The target is a MazG-like nucleotide pyrophosphohydrolase.

Target sequence: MTSTLNSFVNPVGNISGEGKIKIIEGLTVLATAVARNNYEKGWREPGAVPRPIGDLIALLHSEVTEAFEAYRNNEPELWFEYPDKETPFEEFRTDPDTGETTLGKPQGITSELADVIIRVFDMAAELELPLVEALLAKHEYNQTRPYRHGGKAV

Starting minibinder sequence: RRRRYRRLLERAKRLIRRDLPPDVQLYFSGLLGAVIHLLANTEDPDDFALYLDFFKESAAELIAAGRDPASAERLRAWADEAIGTMDADLRRM

Predicted starting complex, target first:
Amino acid sequence: MTSTLNSFVNPVGNISGEGKIKIIEGLTVLATAVARNNYEKGWREPGAVPRPIGDLIALLHSEVTEAFEAYRNNEPELWFEYPDKETPFEEFRTDPDTGETTLGKPQGITSELADVIIRVFDMAAELELPLVEALLAKHEYNQTRPYRHGGKAV
Amino acid sequence: RRRRYRRLLERAKRLIRRDLPPDVQLYFSGLLGAVIHLLANTEDPDDFALYLDFFKESAAELIAAGRDPASAERLRAWADEAIGTMDADLRRM
Repeated sequence: MTSTLNSFVNPVGNISGEGKIKIIEGLTVLATAVARNNYEKGWREPGAVPRPIGDLIALLHSEVTEAFEAYRNNEPELWFEYPDKETPFEEFRTDPDTGETTLGKPQGITSELADVIIRVFDMAAELELPLVEALLAKHEYNQTRPYRHGGKAV
Repeated sequence: RRRRYRRLLERAKRLIRRDLPPDVQLYFSGLLGAVIHLLANTEDPDDFALYLDFFKESAAELIAAGRDPASAERLRAWADEAIGTMDADLRRM
């Protein structure tokens, strides 16, 4: 048990001021990285008219469905797919003859849940939604909700 | 306080679009939106002071990201006004 964790989150899930700054720094970086990757790969131009929100939500649902399929298929929680279907737990492989490195395609329910999060950040960037602000506000609101048995500790 | 800080953020977003390179606009808009939200809604003066210190660091980075000296000057003027407002609010707490 580390005192560093207690500096950011207390036992009931309240986030300290320093913890909130940590969240802002980390999630703003991730949001920027996701948006820049989409620009670099030609999926979007900065300032382009956003796609209809219904279409973006449908794409988000498709990622959630992928997570369900991974569960139904009893996939390992996280594994890496190569064209030859070998080495499912190696994130990358290095060819011993050439020294070249190949990344495996992340798969499994953990990978699909990561895709959900990335797509949420991508949608927020496209629609210019204040996602990090909303996350902080939502967690704070959830902390004020009554415990289901009148607030007593178990 | 909340209304004043909302107006400060709205002005910041206009300056960000005008005065920053496009590839950093999302980063600063998100960063400033989140920290100004915390400043607007925090009742604890120690937390407010902590968020204000972070805001000052973020504002310095914002100014440095200005496209040119004129852009940096407009960003500095906004930051000085915002910090002055927030310093005064902290003293009242």

All structures and binding outcomes here are computed predictions, not measurements.

If we put lysine in place of Leu31 and phenylalanine in place of Leu50 in the binder, should we expect it to improve?

Prediction: No, expect a decline. On the binder's second helix, position 31 only grazes target Ile24 and Thr28 with either side chain. On its third, Phe50 rests against target Gly17, Glu18 and Ile21, as leucine does. These contacts don't explain the loss, and the starting design remains the parent sequence.

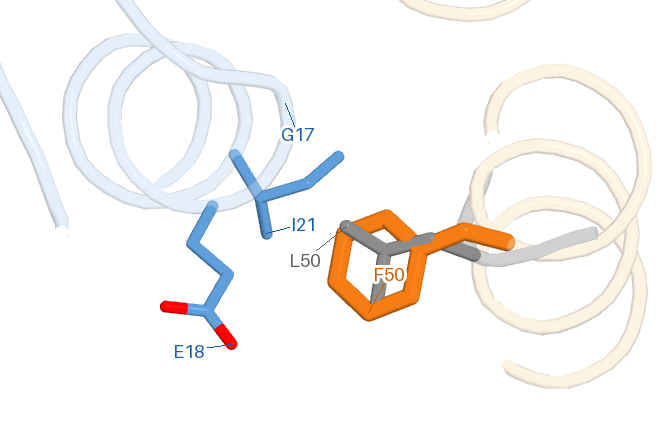
Phenylalanine (orange) in place of binder Leu50 (gray), with target Gly17, Glu18 and Ile21 in blue. Dashes in these pictures mark polar contacts in a single prediction; some don't hold up in repeat predictions, and the text doesn't count them.

Is binding impaired by asparagine in place of Asp47?

Prediction: No, it should be preserved. Both side chains merely brush target Gly17 from the third helix, suggesting that the charge here matters little. The edit is not kept.

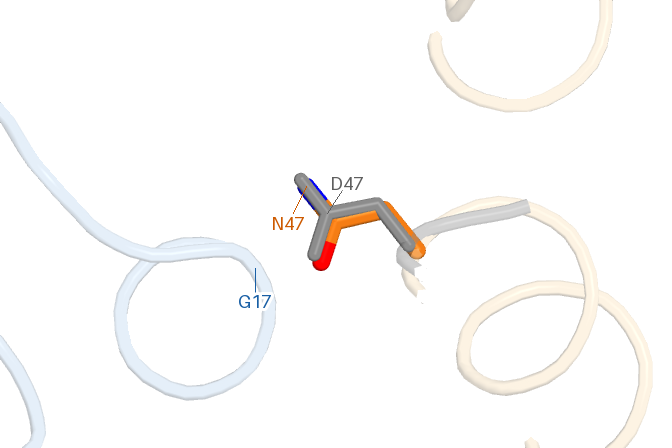
Asparagine in place of binder Asp47, beside target Gly17.

True or false: a variant with tryptophan in place of Val24 and tyrosine in place of Val35 would outperform the parent sequence.

Prediction: False, it is expected to underperform. The binder's loop position 24 stays marginal to target Arg36. Tyr35, on the second helix, gains packing with target Ile21 and Ile24 and a hydrogen bond to Glu25. However, binder Asp23 loses its salt bridge to target Arg36, and binder Leu38 and Leu50 part from target Leu136 and Ile21, respectively. The added bulk may unsettle the fit.

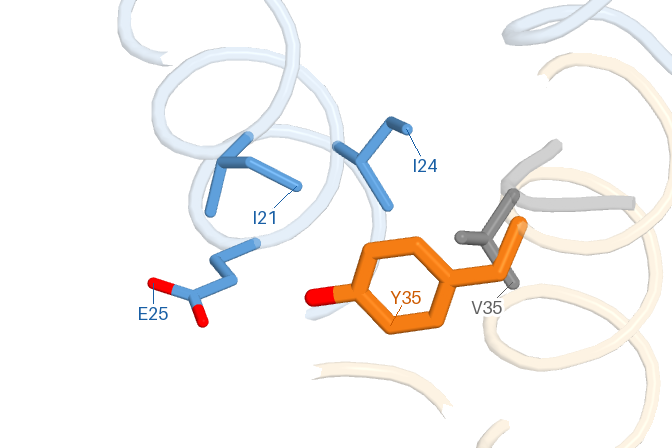
Tyrosine in place of binder Val35, with target Ile21, Ile24 and Glu25.

Is complex formation favoured or disfavoured by arginine in place of Ala34 and histidine in place of Leu50?

Prediction: Neither; modelled formation is about the same. On the second helix, Arg34 keeps alanine's contacts with target Ile24 and Val132, adding a hydrogen bond to Thr28 and a salt bridge to Glu133. But His50 loses target Gly17, the binder's Asp23 salt bridge breaks, and its Tyr27 and Leu38 leave target Thr32 and Leu136. Gains and losses may cancel, and neither edit is kept.

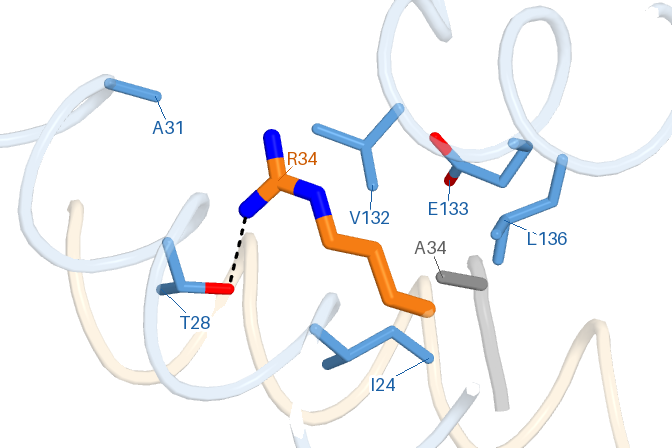
Arginine in place of binder Ala34, with target Ile24, Thr28, Val132 and Glu133.

How would you rate glutamine in place of Gly30 as a modification to the binder?

Prediction: Beneficial, most likely. Glycine, on the second helix, scarcely reaches target Thr28. Glutamine hydrogen-bonds to the target backbone at Leu129, Leu131 and Val132 and lies against Val132. Its amide probably suits the backbone groups available where a target loop enters a helix. Elsewhere, binder Leu26 gains target Ala31, while binder Leu38 loses target Ile24. This variant becomes the parent sequence.

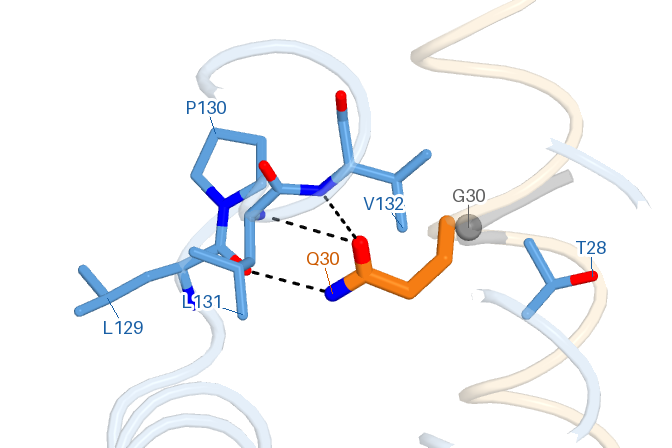
Glutamine in place of binder Gly30, with target Thr28 and Leu129 through Val132.

If we introduced serine in place of Tyr27 and histidine in place of Tyr51, should we expect the binder to improve?

Prediction: No, expect a steep decline. On the second helix, Ser27 trades ring packing against target Thr28 for a hydrogen bond to Thr32. On the third, His51 still meets target Gly17 and Ile21 and adds a hydrogen bond to the Gly17 backbone. The new bonds seem a poor exchange for the tyrosine rings, though each edit's share is unclear.

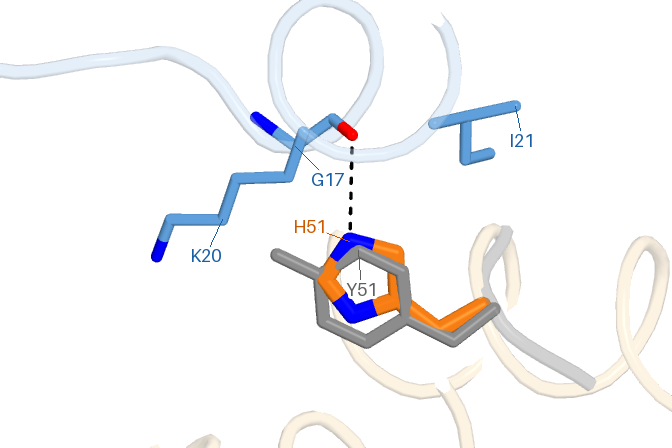
Histidine in place of binder Tyr51, with target Gly17, Lys20 and Ile21.

Is binding impaired by valine in place of Leu26 and arginine in place of Leu31?

Prediction: Not at all; computed binding is enhanced. Val26, on the second helix, retains target Ala31 and Ala125 and adds Ala35, so a compact hydrophobic group may suit this alanine patch. Arg31 only skims target Ile24, Glu25 and Thr28, while binder Asp23 gains packing against target Arg36. Neither edit can be credited alone, and both enter the parent sequence.

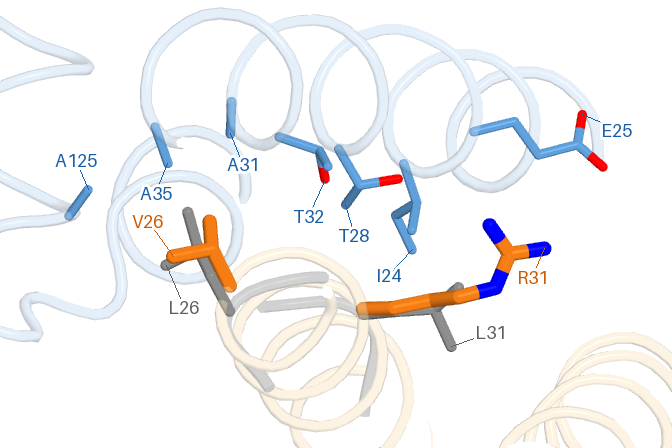
Valine and arginine in place of binder Leu26 and Leu31, with target residues including Glu25, Thr28, Ala31, Ala35 and Ala125.

True or false: a variant with glycine in place of Leu9 and aspartate in place of Tyr51 would outperform the parent sequence.

Prediction: False, it is expected to fall far short. Gly9, on the first helix, gives up a faint contact with target Glu133, and Asp51 loses tyrosine's packing against target Gly17 and Ile21. New contacts from binder His37 and Leu38 don't compensate. The missing ring, a helix loosened by glycine, or both could be responsible.

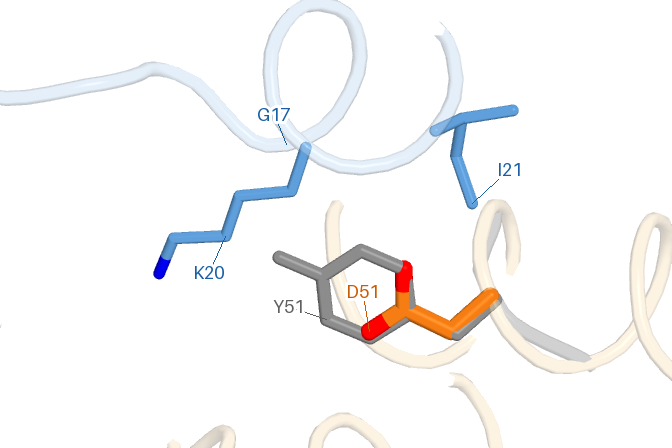
Aspartate in place of binder Tyr51, with target Gly17, Lys20 and Ile21.

Is complex formation favoured or disfavoured by lysine in place of Ala34 and arginine in place of Tyr51?

Prediction: Strongly disfavoured, as modelled. In the parent sequence, these positions cover target Ile24 and Val132, and Gly17 and Ile21, respectively. The variant cannot be placed reliably on the target, so a mismatch between the charges and those nonpolar surfaces is only a guess.

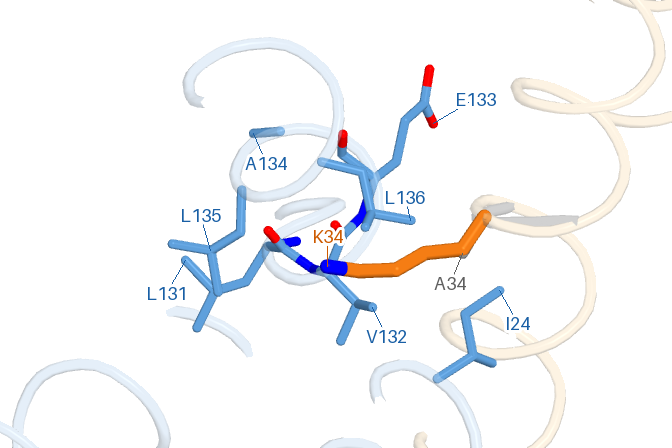
Lysine in place of binder Ala34, overlaid on the parent's pose near target Ile24, Val132, Glu133 and Leu136.

How would you rate methionine in place of Ala34 together with glutamate in place of Leu50?

Prediction: Very harmful, most likely. No dependable binding arrangement emerges, leaving the new contacts unknown. Glutamate could be repelled by target Glu18, which leucine touches, or methionine could fit poorly in alanine's spot against target Ile24 and Val132.

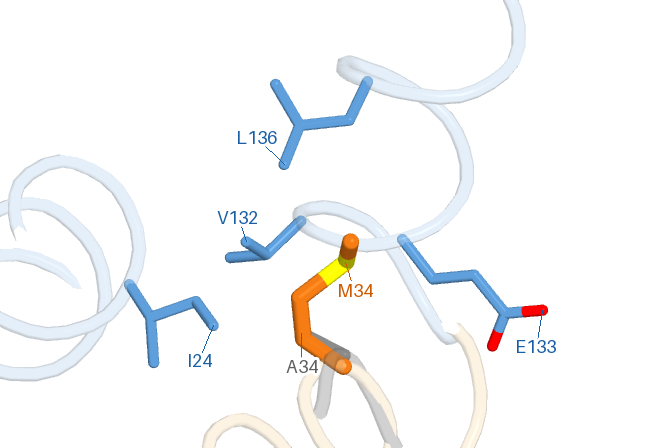
Methionine in place of binder Ala34, with target Ile24, Val132, Glu133 and Leu136.

If we introduced arginine in place of both Ala34 and Phe54, should we expect the binder to improve?

Prediction: No, expect a large decline, with the binder's placement uncertain. In the parent sequence, Phe54 on the third helix covers target Ile21, Ile24 and Glu25. Since Arg34 is tolerated in an earlier variant, losing this ring is the likelier cause, though that is not tested alone.

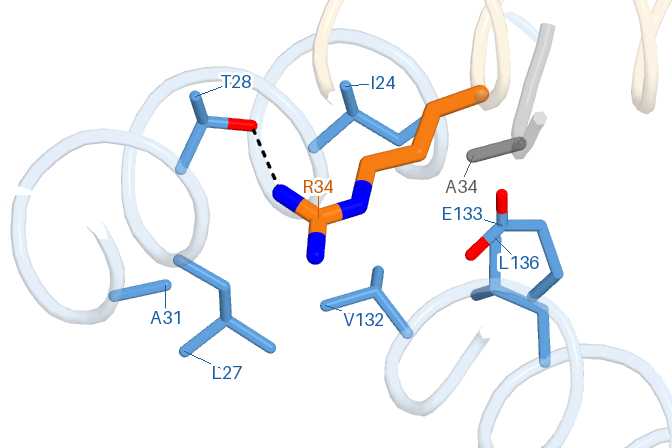
Arginine in place of binder Ala34, with target Ile24, Thr28, Val132 and Glu133.

Is binding impaired by tyrosine in place of Leu38?

Prediction: Yes, predicted binding is severely impaired. Tyr38, on the second helix, keeps leucine's contacts with target Lys20 and Leu136 and adds packing and a hydrogen bond with Glu140. Binder Ala34 also gains target Glu133. The contacts don't account for the drop; perhaps the site accommodates a rigid ring poorly.

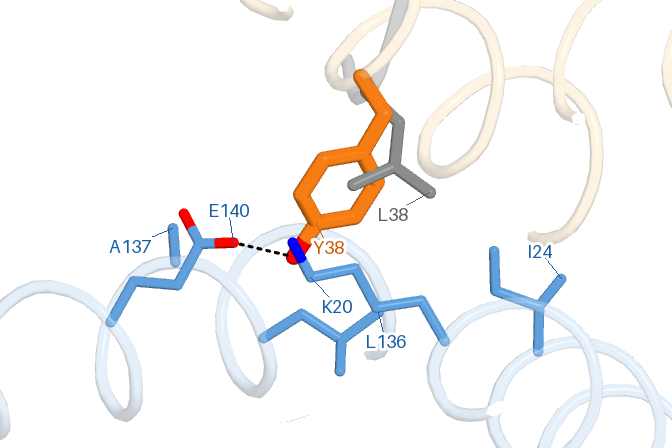
Tyrosine in place of binder Leu38, with target Lys20, Leu136 and Glu140.

True or false: a variant with histidine in place of Gly33 and tryptophan in place of Tyr51 would outperform the parent sequence.

Prediction: False, the two should roughly tie. Where glycine on the second helix hardly meets target Glu133, His33 hydrogen-bonds to it and leans on Pro130. Trp51 holds target Gly17 and Ile21, adding Lys20 and a hydrogen bond to the Gly17 backbone. Binder Gln30 and Arg31 gain contacts too. A large aromatic ring seems acceptable at 51, but the extra contacts bring no net benefit, and neither edit is kept.

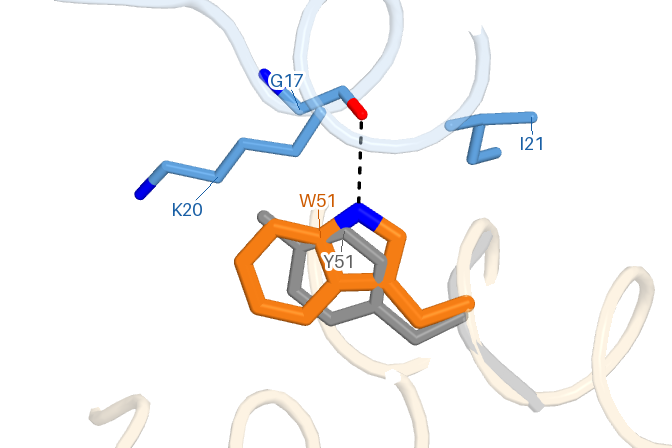
Tryptophan in place of binder Tyr51, with target Gly17, Lys20 and Ile21.

Is complex formation favoured or disfavoured by proline in place of Arg31?

Prediction: Disfavoured, as computed. Proline settles against target Thr28, which arginine only brushes, but binder Asp23 loses its packing with target Arg36. Lacking a backbone amide hydrogen, proline may distort the second helix.

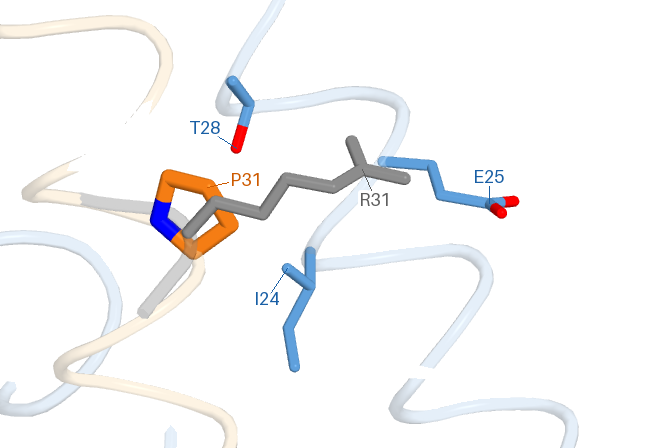
Proline in place of binder Arg31, with target Ile24, Glu25 and Thr28.

How would you rate histidine in place of Tyr51 on its own?

Prediction: Harmful, most likely. His51 keeps target Gly17 and Ile21 and hydrogen-bonds to the Gly17 backbone, while binder His37 gains target Ala137. The smaller, more polar ring may cover this patch less well. The steeper fall when it is paired with Ser27 suggests that binder Tyr27 matters too, although the parent sequences differ.

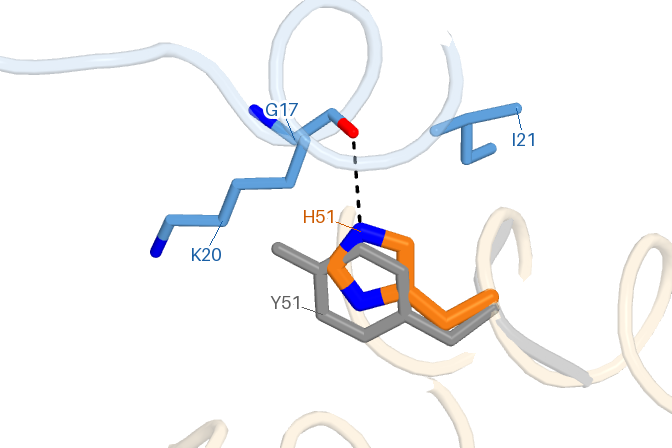
Histidine in place of binder Tyr51, with target Gly17, Lys20 and Ile21.

The best design carries valine in place of Leu26, glutamine in place of Gly30 and arginine in place of Leu31. It is predicted to bind far better than the start, with a confidently modelled interface.

Final sequence: RRRRYRRLLERAKRLIRRDLPPDVQVYFSQRLGAVIHLLANTEDPDDFALYLDFFKESAAELIAAGRDPASAERLRAWADEAIGTMDADLRRM

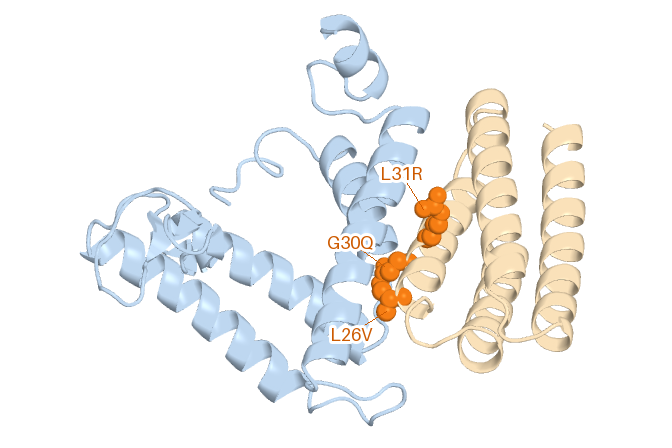
The final complex, with the target pale blue, the binder pale orange and side chains that differ from the start as orange spheres.

On the binder's second helix, the predictions favour glutamine at 30 to bond with the target backbone at Leu129, Leu131 and Val132, the only gain traced to a single edit. They also favour valine at 26 against target Ala31, Ala35 and Ala125, paired with arginine at 31. Binder Tyr27 supplies a ring over target Thr28 and Thr32, alanine suffices at 34 against target Ile24 and Val132, and leucine suits 38 beside target Lys20 and Leu136.

On the third helix, they favour hydrophobic cover around target Ile21: leucine at 50, a large aromatic at 51 and phenylalanine at 54. Binder Arg17 and Asp23 add salt bridges to target Glu128 and Arg36, while binder Pro22 and His37 rest on target Pro46 and Glu133.

The predictions argue against proline at 31, tyrosine at 38 and histidine at 51. Less directly, since these come only in paired edits, they discourage serine at 27, added bulk at 24 and 35, and charges at 50, 51 or 54. Overall, they favour preserving the nonpolar packing, because an extra hydrogen bond alone is no assurance of better modelled binding.